Designing a nanobody against an Imm8 family immunity protein

The binder covers a patch of helices, a short stretch of strand and an adjoining loop, where hydrophobic side chains lie among charged ones. This surface belongs to an Imm8 family immunity protein from Gammaproteobacteria, and the sequence used may be just one domain of it.

Target: RYITRKVRLKPEVKSYDCIDYDPIDTYKFDDPDDVDFWINFTIGPVDFDGGDNFQVRVATFSNIGRNESPRHCILIDKFSFSQVISKVSEFLSKCEGRDWEEVSIKLSEFMCWEFQDYKPYREE

Starting nanobody: QVQLQESGGGLVQAGGSLRLSCKASGIPPSNFLVTWYRQAPGKERELVALIYRSGFIETVDSVKGRFTISRDNVQNTVYLEMNNLKPEDTAVYYCNAENPYTGIEYWGQGTQVTVSS

The two are predicted to dock like this:
């Protein structure tokens, strides 16, 4: 068996959308200190077109704690789209991998991957 | 079997410090999203701080700069170091570990923190 240097895939945001607040990047909330909504990110490898959908909750701390998990949630004090994007970029920086499956599994710590529960087996 | 046990609570004067521990058995806490919550009498439970598997942390704004969450992977323990304590920090503090991929959670029984003025 020959093992060559492995190329590491790096994830990047390809697009985003939010059904409830469109367009989310310019939306003006009445109370940015009190938000709780879901946003979709399409994330795929650098230098490839397309990607998978990952959904993440964006919530101010006031909306988390009562029987609700912070799992797959971007926690902020006051809504700012630029801060949301900054936190997503921080998550992506930890999610490089040998192939897209490894990257996607790492991303799914932070975000709800559209295929989260549909991997029936993995050969090792 | 999985168990979480909090310790380190007690009575402290305002301005004092405590370090809470959440010791895990049956799981390595580095595989979980670990969160400290607190609940004062008559109030809803609120998130205080969390640490991801990756080591990223989040801390609620009201305690930022005063409380620090950290993890010791050798001792399988997550800490909440609390400094400059205020009477409004009085609560039962709970540790929660959640598998971020499956959503399965485990809770400790809580440790009382009482801050006197």

The structures here are computed rather than measured, so read every effect on binding as a prediction. Each step mutates the incumbent, the best design so far, and is compared with it. Residues are numbered sequentially along each chain, not by an antibody scheme.

Step 1. What does L33W do in the binder's CDR1? Prediction: a large loss. Leu33 rests against the target's loop at Pro70 and Arg71, and with tryptophan there the model cannot place the binder reliably. The indole may be too bulky for this spot. Leucine stays.

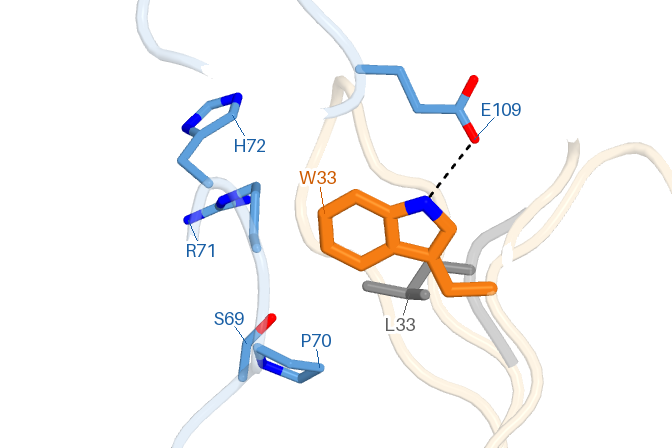
L33W beside target Pro70 and Arg71, with the old side chain in gray, the new one in orange and target residues in blue. The close-ups each come from a single predicted structure, whose polar contacts are dashed; the text counts only contacts that most of the models share.

Step 2. How does T59P fare in CDR2? Prediction: it underperforms in silico and is dropped. The binder's Thr59 only grazes target Phe61, yet the variant has no dependable docking position. Proline restricts the backbone and removes its amide hydrogen, which could disturb neighbors that do engage the target.

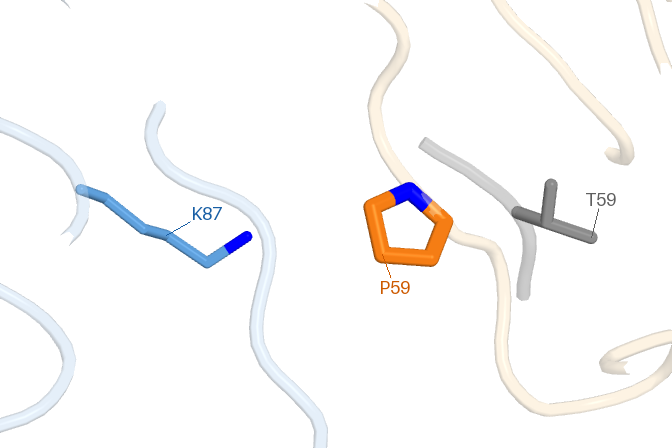
T59P, shown with target Lys87.

Step 3. What comes of R53A in CDR2? Prediction: a gain, making this the incumbent. The binder's Arg53 lies against target Glu109 and hydrogen-bonds to it through its own backbone. Alanine keeps that bond but gives up the packing, and a salt bridge from binder Lys64 to target Asp77 also disappears. The long side chain seems dispensable, though these contacts do not explain the improvement.

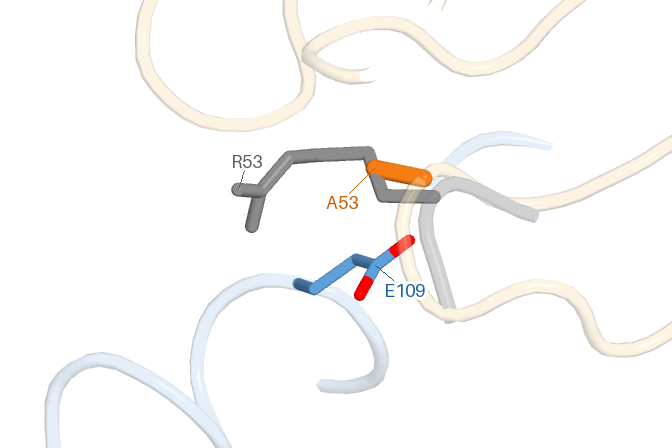
R53A next to target Glu109.

Step 4. How does F56I compare, also in CDR2? Prediction: it is superior by the score and is carried forward. Isoleucine covers the same target residues as phenylalanine: Glu90, Phe91, Lys94 and Phe110. Binder Ser54 now reaches target Lys94 too, although binder Glu58 comes near the like-charged Glu90. A compact, branched hydrophobe may settle more easily onto this helical surface.

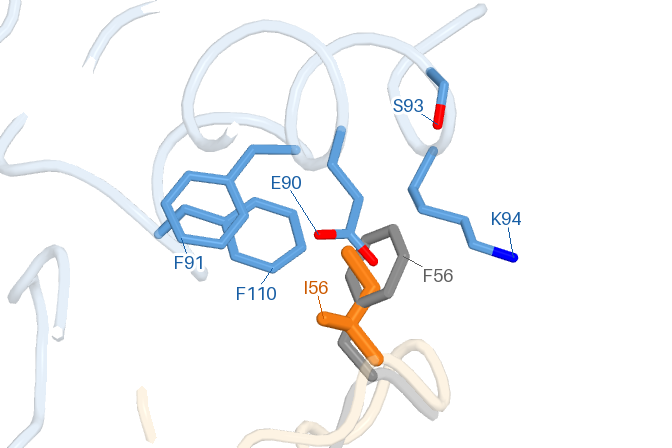
F56I among target Glu90, Phe91, Lys94 and Phe110.

Step 5. What happens with E58A in CDR2? Prediction: it underperforms badly in silico, so glutamate remains. Alanine removes the repulsion from target Glu90, but also the salt bridge to target Lys87, and holds no lasting contact. In CDR3, Tyr101 loses backbone hydrogen bonds to target Arg71 and Gln116, while Glu98 gains a salt bridge to Arg71. Pairing with Lys87 appears to be worth more than escaping Glu90.

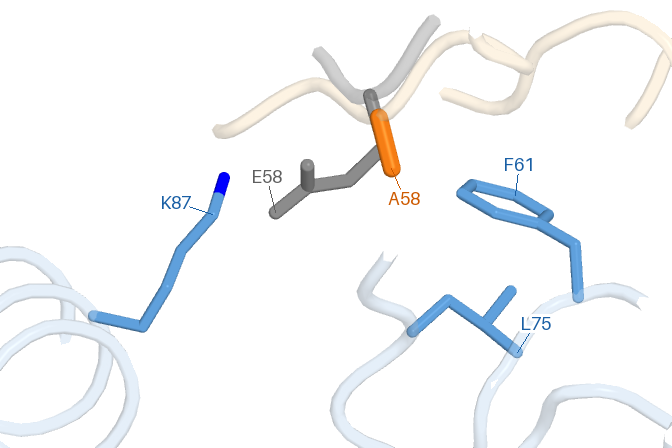
E58A with target Phe61, Leu75 and Lys87.

Step 6. What about L33E in CDR1 together with S54D in CDR2? Prediction: a steep loss, and neither is kept. No credible bound arrangement emerges. Glutamate puts a charge where leucine lay against target Pro70 and Arg71. Aspartate adds another where serine touched target Lys94 and bonded through its backbone to the acidic Glu109. Either or both could be responsible.

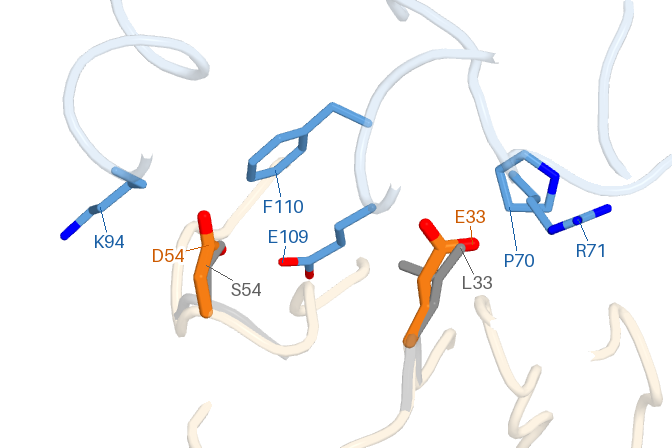
L33E and S54D laid onto the earlier design's pose, with target Pro70, Arg71, Lys94, Glu109 and Phe110.

Step 7. How does G103L play out in CDR3? Prediction: it is far inferior by the score and is discarded. Leucine presses against target Arg71, which glycine only brushed. Meanwhile binder Pro100 loses its backbone hydrogen bonds to target Arg71 and His72, and Tyr101 loses its own to Arg71. A hydrophobic branch here may shift the loop at a cost the added packing cannot repay.

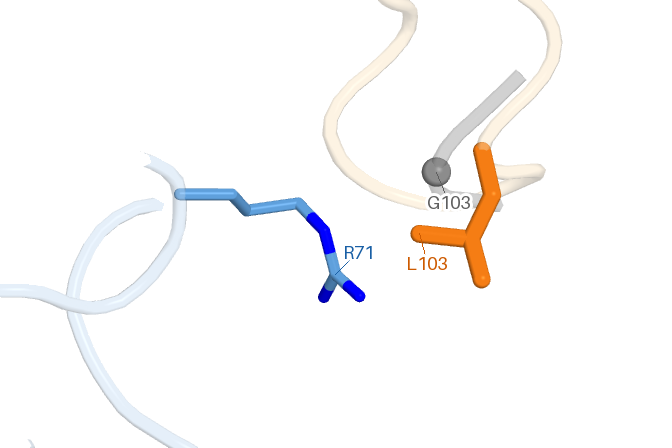
G103L beside target Arg71.

Step 8. And T102W, in the same loop? Prediction: a loss, leaving the incumbent in place. Threonine skims target Arg71 and Tyr121, whereas tryptophan leans on target Asp117. Its binder neighbor Tyr101 stops packing against target Glu109, so the large ring may be trading a useful contact for a poorer one.

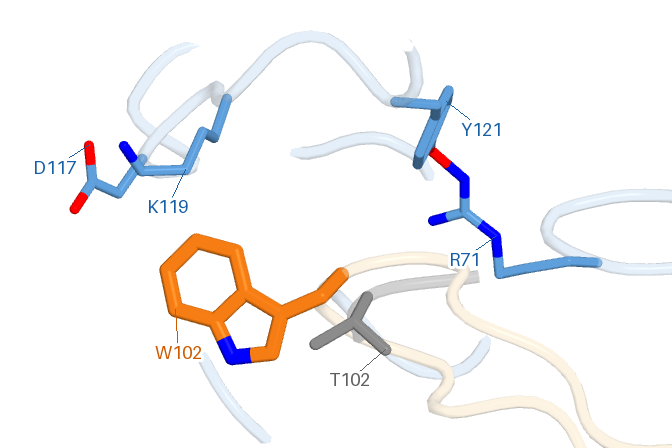
T102W with target Arg71, Asp117, Lys119 and Tyr121.

Step 9. What is the effect of E98S in CDR3? Prediction: the variant is inferior by the score and is set aside. Serine preserves the hydrogen bond to target Ser69, and framework Tyr37 picks up one to the backbone of target Glu68. However, serine no longer lies against target Arg71. Glutamate's length and negative charge probably suit that arginine better.

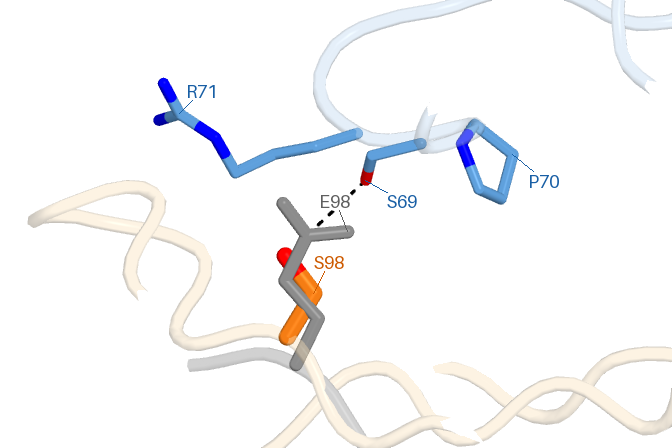
E98S near target Ser69, Pro70 and Arg71.

Step 10. Where does Y52R in CDR2 lead? Prediction: it outperforms the incumbent in silico and replaces it. Tyrosine hydrogen-bonds to the backbone of target Cys73 and packs against Phe91, Glu109 and Phe110. Arginine lets go of Glu109 but keeps the rest, adding backbone bonds with target Pro70 and Arg71. Binder Glu58 also meets target Leu75, while Tyr101 loses its bond to target Gln116. Arginine's guanidinium group can donate to several carbonyls at once, a likely source of the gain.

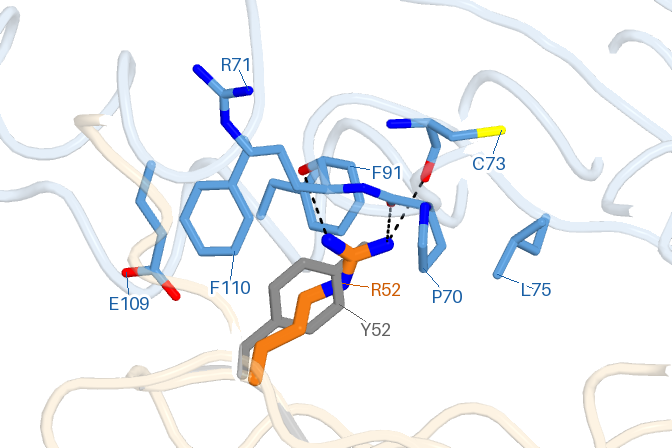
Y52R with target Pro70, Arg71, Cys73, Phe91, Glu109 and Phe110.

Step 11. What does P28S bring to CDR1? Prediction: essentially no change, and the incumbent stands. Neither proline nor serine stays in contact with the target, which fits a position outside the interface.

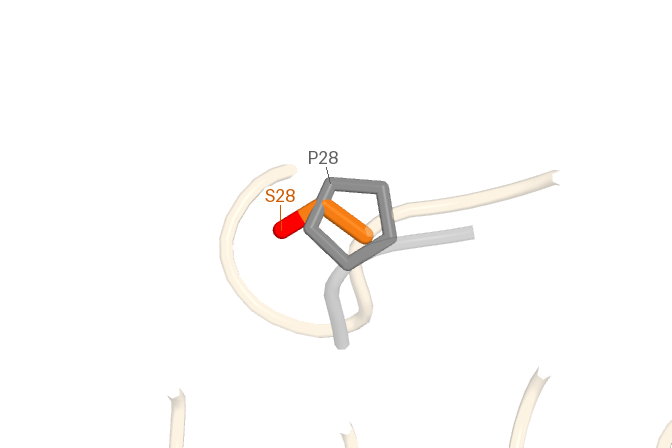
P28S, with no target residue close enough to be drawn.

Step 12. How do E58D in CDR2 and E105Q in CDR3 perform together? Prediction: a gain, and both join the incumbent. Aspartate retains the salt bridge to target Lys87 and the packing on Phe61 and Leu75, but no longer sits close to Glu90. Gln105 lightly touches target Ser69, where glutamate had no stable contact. A shorter acid may keep the attraction while shedding the repulsion, but neither mutation is tested alone, so the credit cannot be assigned.

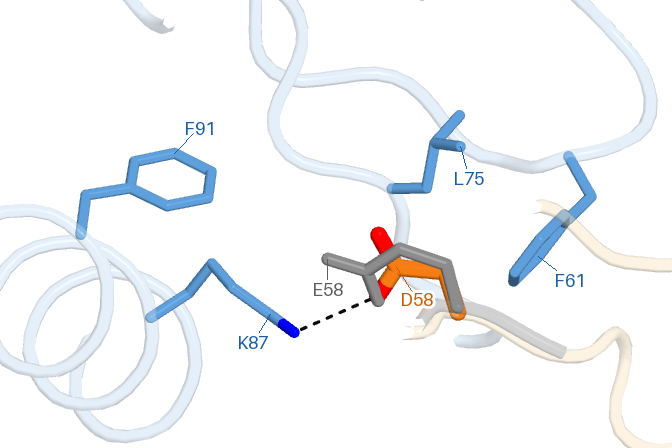
E58D with target Phe61, Leu75, Lys87 and Phe91.

Step 13. What follows from Y101F and G103E, both in CDR3? Prediction: about even by the score, so neither is adopted. Phenylalanine keeps tyrosine's packing on target Ile105 and Glu109 but loses Ser108. Glu103 lies against target Arg71 and forms a salt bridge with it. The effects may cancel, or both may be small. Evidently position 103 can hold a side chain, at least an acidic one in this pairing.

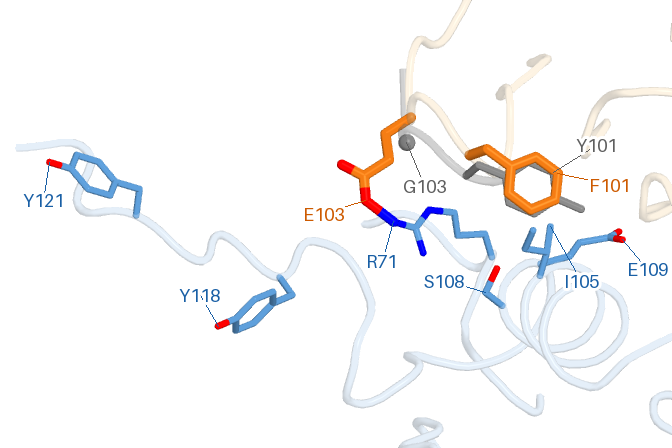
Y101F and G103E with target Arg71, Ile105, Ser108 and Glu109.

Step 14. How does CDR2 respond to I56N with T59F? Prediction: the pair underperforms in silico and is left behind. Asparagine keeps target Phe91 and Lys94 but loses Glu90 and Phe110, while Phe59, like threonine, barely reaches target Phe61. Binder Arg52 comes off Phe91, and Ser54 exchanges Lys94 and Phe110 for Phe91. A polar amide plausibly suits this aromatic patch poorly, though T59F may contribute.

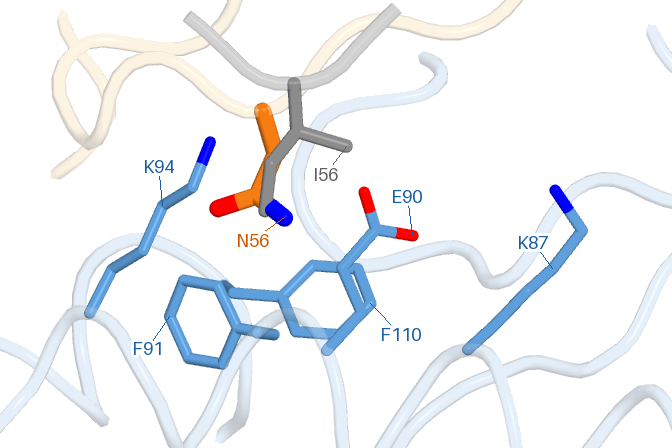
I56N among target Lys87, Glu90, Phe91, Lys94 and Phe110.

Step 15. What does P100Q do in CDR3? Prediction: neither gain nor loss to speak of, and proline stays. Glutamine reproduces the backbone hydrogen bond to target Arg71 and the packing on Glu109, although binder Tyr101 slips off target Ser108 and Glu109. Proline's ring does not seem essential to this position's contacts.

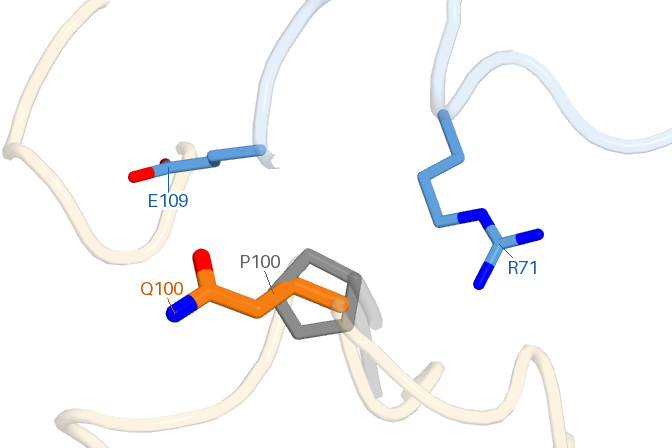
P100Q with target Arg71 and Glu109.

Step 16. How about T102K in CDR3? Prediction: it roughly matches the incumbent in silico and is not retained. Threonine's faint touch on target Arg71 gives way to no persistent contact. Flexible lysine can presumably point into solvent, avoiding the disturbance seen with tryptophan.

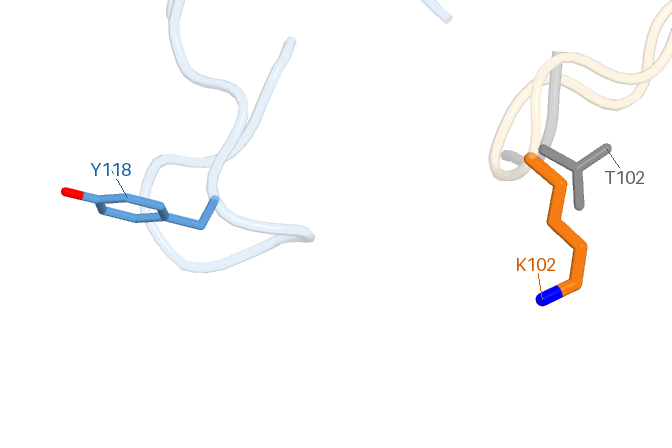
T102K near target Tyr118.

Step 17. What results from L33R in CDR1? Prediction: it is heavily inferior by the score, and leucine is kept. The model finds no trustworthy placement once arginine replaces the leucine that rests on target Pro70 and Arg71. Together with the tryptophan and glutamate variants, this suggests a spot suited to a medium-sized, uncharged side chain.

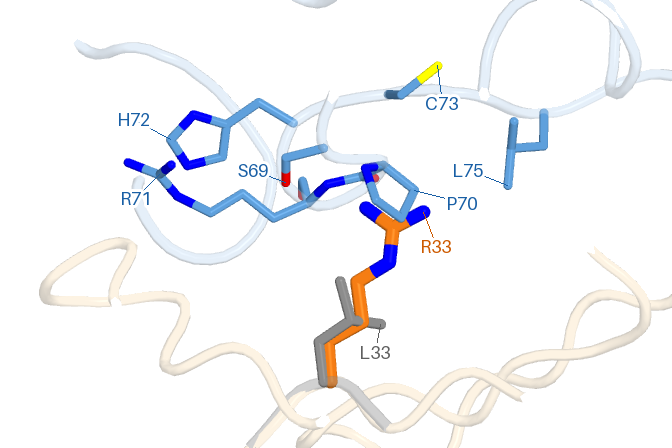
L33R laid onto the earlier design's pose, with target Ser69, Pro70, Arg71 and His72.

The best design overall is the incumbent from step 12, carrying Y52R, R53A, F56I, E58D and E105Q. It far outperforms the starting nanobody in silico, and its interface is modeled with confidence.

Final nanobody: QVQLQESGGGLVQAGGSLRLSCKASGIPPSNFLVTWYRQAPGKERELVALIRASGIIDTVDSVKGRFTISRDNVQNTVYLEMNNLKPEDTAVYYCNAENPYTGIQYWGQGTQVTVSS

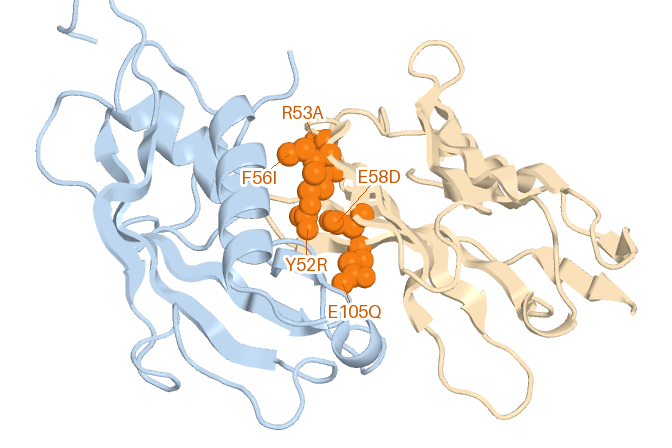
The whole final complex, with the target in pale blue, the binder in pale orange and side chains that differ from the start as orange spheres.

So what does this target want from a binder? Around its Pro70 and Arg71, the predictions favor leucine at binder position 33, glutamate at 98, and arginine at 52 to bond with the target backbone there and at Cys73. Over target Phe91 and Phe110 they favor a compact hydrophobe, isoleucine, at 56. Facing target Lys87 they favor an acid at 58, with aspartate in the best design.

Alanine suffices at binder position 53, since the backbones of 53 and Ser54 supply the bonds to target Glu109. An aromatic ring at 101 covers target Ile105. Binder Leu47, Leu50 and Val60 add hydrophobic packing, and Lys64 again pairs with target Asp77, but none of these is tested by mutation.

The predictions argue against bulk or charge at binder position 33, losing the acid at 58 or 98, proline at 59, tryptophan at 102 and leucine at 103. A new contact is not enough in itself: in these models, it can come at the expense of those the neighboring residues already make.